Side-chain swaps in an antibody Fv directed at a virion structural protein

The target was a structural protein of a virus particle, or possibly one domain of it. Its site consisted mostly of loops, with contributions from strand and helix, and mixed charged side chains with hydrophobic ones.

Target sequence: MATRPNIKLLKGVDNNVYALLNAQTGYPAVTVGAALRIQNKGGPDVYIQEGLASIEVNGGTTLTTNKQACTKSDAVGVIATCINNTIINVEVI

Starting Fv: VH: QVQLVQSGAEVKKPGASVKVSCKASGYSFKGYSIHWVRQAPGQGLEWMGWIKPSMGLINFAQIFQGRVTLTRDTSISTAYMDLNRLKSDDTAVYYCARFPGSSPYMTEPIMDVWGAGTTVTVSS VL: DIQMTQSPSSLSASVGDRVTITCQASQDVEKYLNWYQQQPGKAPKLLIYDATKLQTGVPSRFSGSGSGTDFTFTISSLQPEDIGTYYCQQGDESDTFGGGTKLEIK

Predicted complex (target, then binder):
């Protein structure tokens, strides 16, 4: 099984993590709702939240550099937001 | 239809402050950053900063640090730009805009949307 | 903030000419580089995003190339309606614009 590449996050938008995973050419499709381990590989903080709604003030989980968090199975989406473009690594678990 | 409607022209004296509003319609205001860009007469575009309305995340150009405040009211889909301690060289047209958010994993960007601009004149 | 150096600051060309404008970023911005056109009296309009991708409704004579720090914008065959000022904008850190290139028709 090939190692999955890091995902680029765009600053100032709601990044749909499942959609970004599935945009990676040459890797198996990821079913929406698969549990994910998400690790911040860049310098800027990454804010993540299950669902498709925008993260509100004081919402979501903050991942500082190298920190990781897991999503539950059955999430209808995962939104990631950041103040500067950065990268995350995502593994299906 | 997607649009950004800005408040009207302002005339200010040096040392005053100005607040320009930018009302969004036709799209999900919370999901996209609003950028502020100014253009002095005969000059190029100068990026001032952006705000993402949902969390209130802000970034701005270093030259405006301490002078610019970016806020929003999500209940009325409106972003605001406050510039204080005005100087004559702050005379410009101030635009709000929704810039395209795109990545290599998407086939099309969101269309850029610009307000019509707000002329701010700073004179004694 | 990332500095964007745009060249030339102005140029004059004839209809049918190939026009080339360059931008250099002070640090690696990968592909996060846009090109805008501003016609006199109007707000700017996006032409190229992600360095190379043509925005919907933009004529194919416009193109962009480059990545990292060096970027090029090209009009393959200049038309009368292409008059205006062209700006690059990096979107990697902040959203800094280049100084602009004023394009005139001879």
């Amino acid at each position: 099984m090939a190692t999955r590449p890091n995902i680029k996050l765009l600053k100032g938008v709601d990044n749909n993590v499942y959609a970004l995973l599935n945009a990676q050419t040459g890797y198996p499709a990821v079913t929406v709702g698969a549990a994910l381990r998400i690790q911040n590989k860049g310098g800027p903080d990454v804010y993540i939240q299950e669902g498709l709604a925008s993260i509100e003030v004081n919402g979501g989980t903050t991942l500082t550099t190298n920190k990781q968090a897991c999503t539950k199975s059955d999430a209808v989406g995962v939104i990631a937001t950041c103040i500067n473009n950065t990268i995350i690594n995502v593994e299906v678990i | 239809q997607v649009q950004l409607v800005q408040s009207g022209a302002e005339v200010k004296k040096p040392g005053a402050s100005v607040k320009v509003s930018c009302k969004a319609s036709g799209y999900s205001f919370k999901g996209y950053s609003i950028h502020w860009v100014r253009q002095a007469p005969g000059q190029g575009l100068e990026w001032m900063g952006w705000i993402k309305p949902s969390m209130g995340l802000i970034n701005f150009a270093q030259i405006f640090q301490g002078r610019v405040t970016l806020t929003r009211d999500t209940s009325i889909s409106t972003a605001y730009m406050d510039l204080n301690r005005l100087k004559s060289d702050d005379t410009a047209v101030y635009y709000c805009a929704r810039f395209p958010g795109s990545s290599p994993y998407m086939t099309e960007p969101i269309m850029d949307v610009w307000g019509a601009g707000t002329t701010v004149t700073v004179s004694s | 903030d990332i500095q964007m150096t745009q060249s030339p600051s102005s140029l004059s060309a004839s209809v049918g000419d190939r026009v080339t404008i360059t931008c250099q970023a002070s640090q690696d911005v990968e592909k996060y580089l846009n090109w805008y056109q501003q016609q006199p009296g109007k707000a700017p309009k996006l032409l190229i995003y992600d360095a190379t991708k043509l925005q919907t409704g933009v004529p194919s004579r416009f193109s962009g190339s480059g990545s990292g720090t060096d970027f090029t914008f090209t009009i393959s065959s200049l038309q009368p309606e292409d008059i205006g000022t062209y700006y690059c904008q990096q979107g990697d850190e902040s959203d800094t614009f280049g100084g602009g290139t004023k394009l005139e028709i001879k």

All structures were computed rather than measured, so every effect on binding is a prediction. Numbering is sequential along each chain. Binder residues carry the prefix VH or VL, and all others belong to the target.

1. VH Lys30→Asn/VH Asn59→Tyr/VL Tyr32→Phe ranked worse than the starting design, which remained the running best. VH Lys30 in CDR-H1 had formed a salt bridge with Glu56, and VH Asn59 in CDR-H2 a hydrogen bond with Asn84. Both disappeared, whereas VL Phe32 in CDR-L1 still lay against Leu10. The polar losses offered a plausible cause, although no swap was isolated.

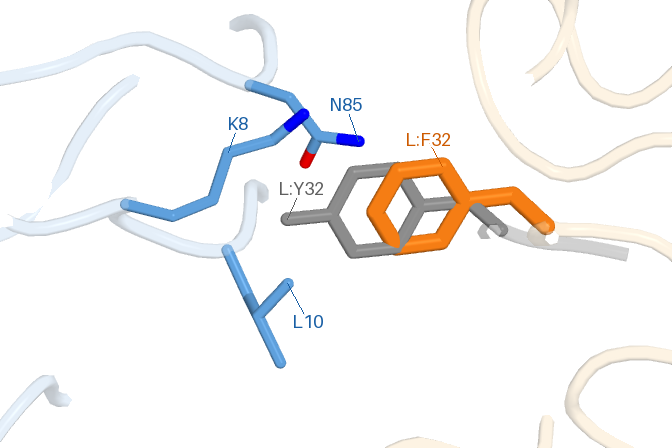
VL Tyr32→Phe, with the old side chain in gray, the new one in orange, and target Lys8, Leu10 and Asn85 in blue. The close-ups each come from a single predicted structure, whose polar contacts are dashed; some don't hold up in repeat predictions, and the text doesn't count them.

2. VH Met106→Gly left the ranking essentially unchanged and was not kept. Neither residue at this CDR-H3 position made lasting contact with the target, which may explain why the side chain was dispensable.

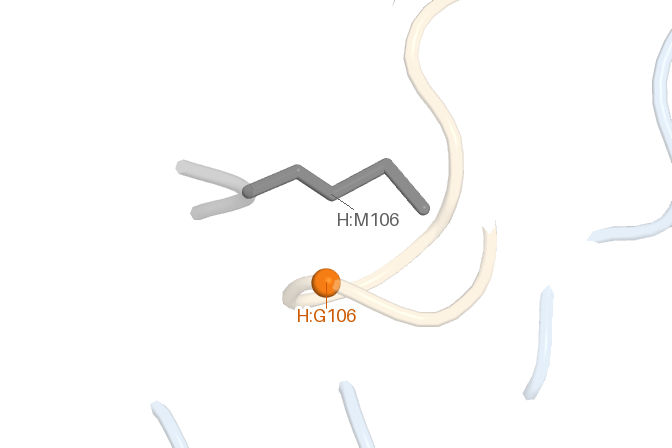
VH Met106→Gly, with the old binder superimposed on the new pose and no target residue near enough to draw.

3. VH Ser54→Arg/VH Ile58→Val/VH Ser102→Arg was far less likely to bind, by the model. VH Ser54 had hydrogen-bonded to the Ile55 backbone, while VH Ile58 and VH Ser102 had only grazed Ile83 and Leu10, respectively. The mutant could not be placed reliably, so crowding by the arginines remained a conjecture.

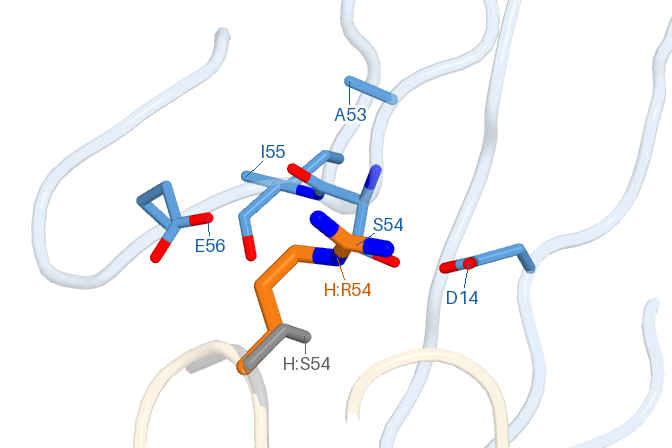
VH Ser54→Arg, superimposed on the earlier pose, with target Asp14, Ala53, Ser54, Ile55 and Glu56.

4. VL Glu93→Asp ranked level with the running best and was set aside. The CDR-L3 glutamate had no persistent partner, and the shorter aspartate kept its charge while merely brushing Lys11 and Asn84.

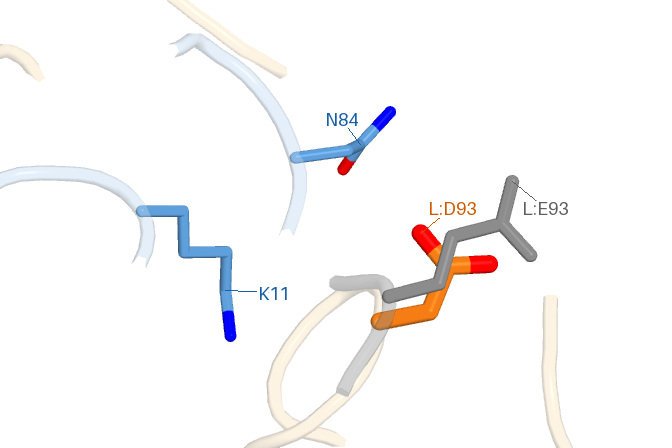
VL Glu93→Asp with target Lys11 and Asn84.

5. VH Lys30→Met/VH Ser54→Val/VL Glu30→Gln was predicted to bind far more weakly. The swaps removed the charges that had paired with Glu56 and Lys8, along with the serine hydroxyl near the Ile55 backbone. No dependable model of the complex emerged, and the three effects could not be separated.

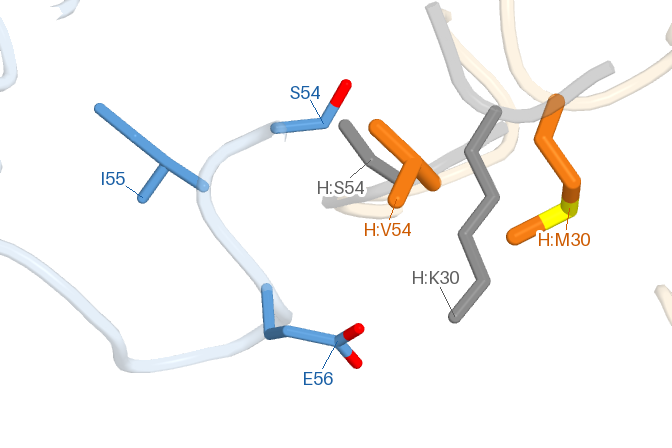
VH Ser54→Val and VH Lys30→Met with target Ser54, Ile55 and Glu56.

6. VH Gly101→Val ranked far better and became the running best. The CDR-H3 glycine had scarcely reached Leu10, whereas valine packed against both Leu10 and Val13, probably filling a hydrophobic gap. Further along the loop, VH Pro104 gained contact with Leu20, and VH Tyr105 met Asn16 and hydrogen-bonded to its backbone.

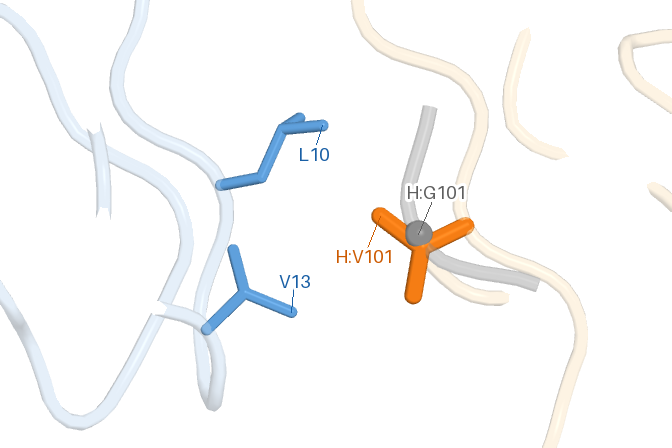
VH Gly101→Val with target Leu10 and Val13.

7. With VL Ser94→Gly, predicted binding tightened, and the swap was carried forward. Serine had made only marginal contact with Lys11 and Asn84, but glycine formed a hydrogen bond to Asn84 through its own backbone. Its conformational freedom may have let CDR-L3 settle closer.

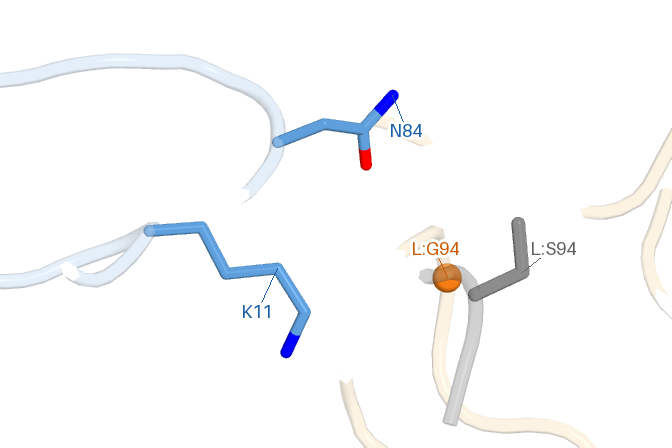
VL Ser94→Gly with target Lys11 and Asn84.

8. VL Gly91→Tyr made no appreciable difference to the ranking and was not adopted. The backbone at this CDR-L3 position kept its hydrogen bond to Lys11 but lost that to Asn85. Gains and losses elsewhere may have cancelled: VH Tyr105, for example, traded a bond to the Asp14 backbone for one to the Lys8 backbone.

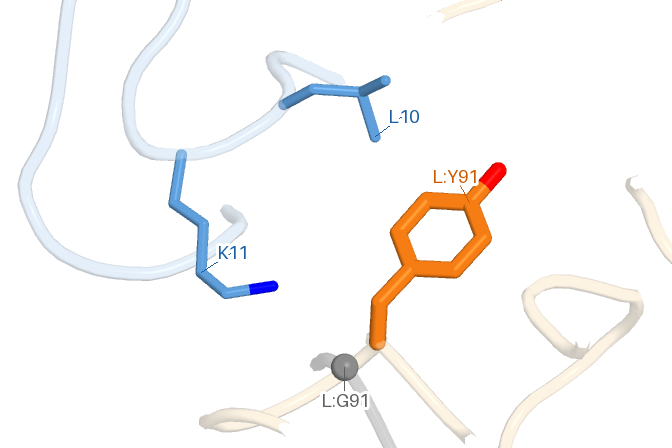
VL Gly91→Tyr with target Leu10 and Lys11.

9. The model rated VH Pro104→Arg less likely to bind. Proline had rested on the helical residues Leu20 and Ala23, whereas arginine only skimmed Leu20, and neighboring VH Tyr105 lost its bonds to the Asp14 and Asn16 backbones. A flexible, charged residue probably suited neither this nonpolar patch nor the loop's shape.

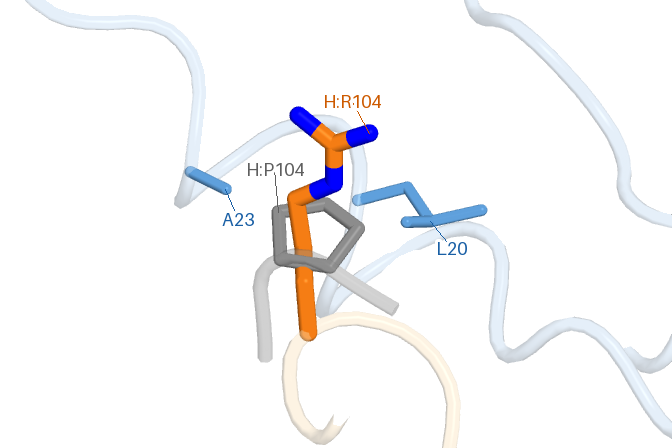
VH Pro104→Arg with target Leu20 and Ala23.

10. VH Trp50→Phe/VL Gly91→Tyr/VL Glu93→Asp ranked better, and all three swaps entered the running best. The smaller CDR-H2 ring retained contact with Lys11, Gly12 and Ile83. VL Tyr91 kept the backbone bonds to Lys11 and Asn85 and added packing against Leu10, while VL Asp93 hydrogen-bonded to Asn84, which glutamate had simply leaned on. Each VL swap had been neutral alone, so the gain may have come from the phenylalanine or from the combination.

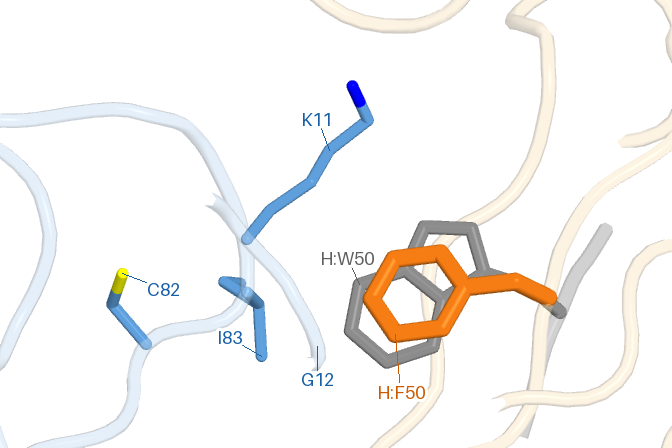
VH Trp50→Phe with target Lys11, Gly12, Cys82 and Ile83.

11. VH Phe50→Leu was predicted to bind about as tightly, and phenylalanine stayed. Leucine held Lys11 but gave up Gly12 and Ile83. A restored backbone bond between VH Ser33 and Gly12, and renewed packing of VH Lys52 against Val13, may have compensated.

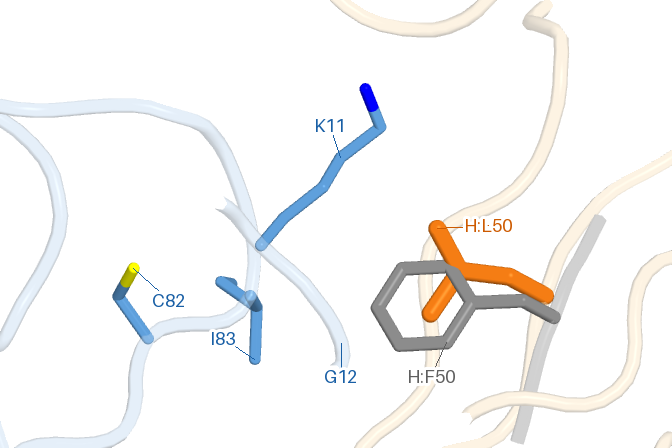
VH Phe50→Leu with target Lys11, Gly12, Cys82 and Ile83.

12. VH Pro104→Leu/VL Tyr32→Phe/VL Gly94→Ser ranked far worse. VH Leu104 still covered Leu20 and Ala23, while VL Phe32 kept Lys8 but lost Leu10. In CDR-L3, VL Ser94 and VL Asp93 no longer bonded to Asn84, nor VL Tyr91 to Lys11. This agreed with the earlier benefit of glycine, though the other swaps may have contributed.

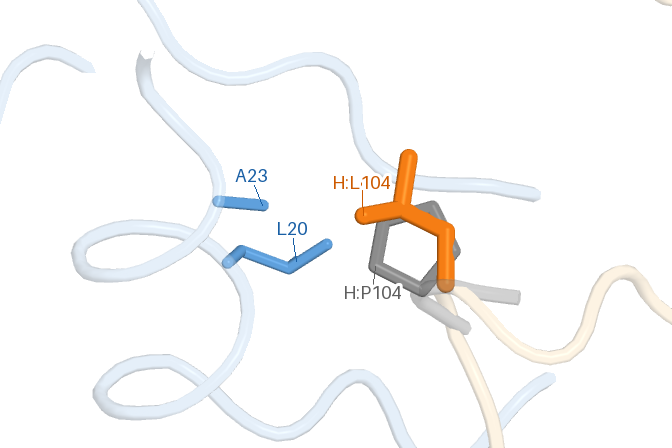
VH Pro104→Leu with target Leu20 and Ala23.

13. VH Met55→Asn was about equally likely to bind, by the model, and was not retained. The CDR-H2 methionine had spanned Tyr47, Ile55 and Glu56, whereas asparagine reached only Glu56. The lost packing apparently mattered little, or was offset by a new contact between VH Ser54 and target Ser54.

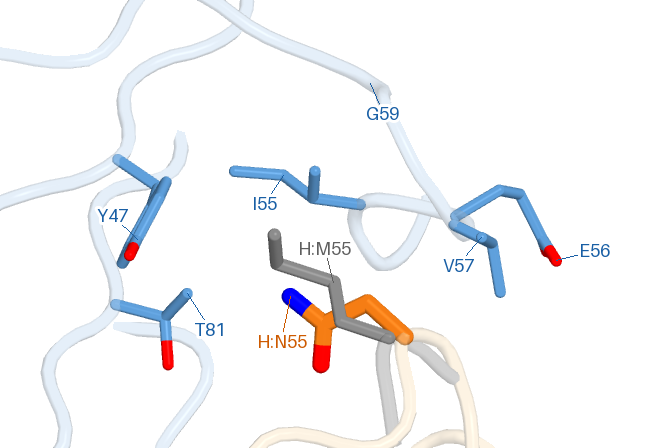
VH Met55→Asn with target Tyr47, Ile55, Glu56 and Val57 among the residues drawn.

14. For VH Met55→Leu, the ranking hardly moved, and the running best stood. Leucine preserved packing against Tyr47 and Ile55, exchanged Glu56 for Val57, and added a backbone bond to Ile55. The position thus appeared tolerant of both polar and hydrophobic residues.

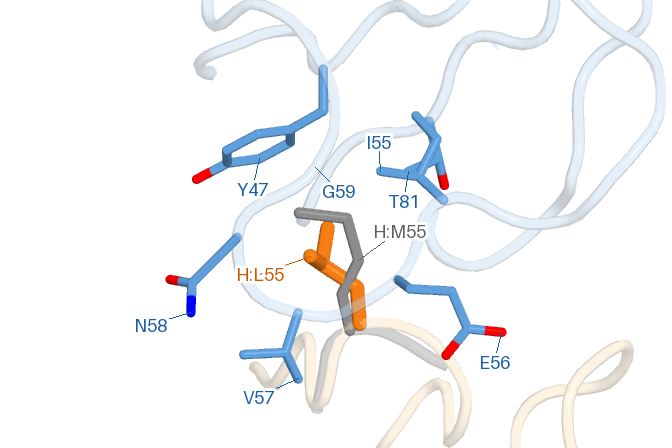
VH Met55→Leu with nearby target residues, including Tyr47, Ile55, Glu56 and Val57.

15. VH Leu57→Ala/VH Tyr105→Trp/VL Asp95→Asn weakened predicted binding. VH Ala57 lost Tyr47 and nearly lost Ile83. VH Trp105 kept Leu20 but neither Leu10 nor Lys8, and uncharged VL Asn95 could not maintain the salt bridge to Lys11. Any of these losses could have been responsible.

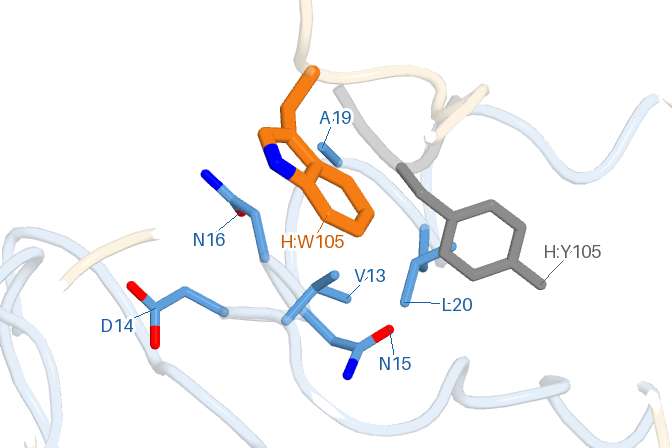
VH Tyr105→Trp, with the old binder superimposed on the new pose, near target Val13, Asp14, Asn15, Asn16, Ala19 and Leu20.

The best design overall was mutant 10, which carried VH Trp50→Phe/VH Gly101→Val/VL Gly91→Tyr/VL Glu93→Asp/VL Ser94→Gly. It ranked far better than the start, and its interface was modelled with confidence.

Final Fv: VH: QVQLVQSGAEVKKPGASVKVSCKASGYSFKGYSIHWVRQAPGQGLEWMGFIKPSMGLINFAQIFQGRVTLTRDTSISTAYMDLNRLKSDDTAVYYCARFPVSSPYMTEPIMDVWGAGTTVTVSS VL: DIQMTQSPSSLSASVGDRVTITCQASQDVEKYLNWYQQQPGKAPKLLIYDATKLQTGVPSRFSGSGSGTDFTFTISSLQPEDIGTYYCQQYDDGDTFGGGTKLEIK

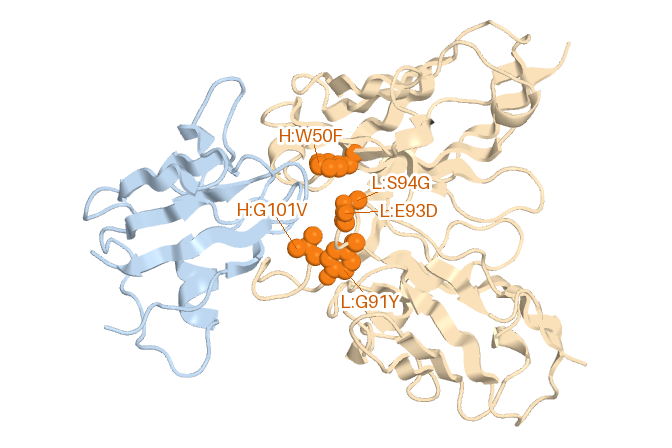
The final complex, with the target in pale blue, the binder in pale orange, and side chains that differ from the start as orange spheres.

The predictions most clearly favored a compact hydrophobic residue at VH 101, facing Val13 and Leu10, and glycine at VL 94, bonding through its backbone to Asn84. They also preferred proline to arginine at VH 104, over Leu20 and Ala23. VH Phe50, VL Tyr91 and VL Asp93 were favored as a set, although leucine also served at VH 50. VH 55 and VH 106 accepted the swaps tried.

Around this core, the best model paired opposite charges: VH Lys30 with Glu56, VH Lys52 with Asp14, VL Glu30 and VL Asp92 with Lys8, and VL Asp95 with Lys11. On the weaker evidence of combined swaps, the predictions argued against neutralizing VH Lys30, VL Glu30 or VL Asp95, and against replacing the small polar VH Ser54, the hydrophobic VH Leu57, or the tyrosines at VH 105 and VL 32.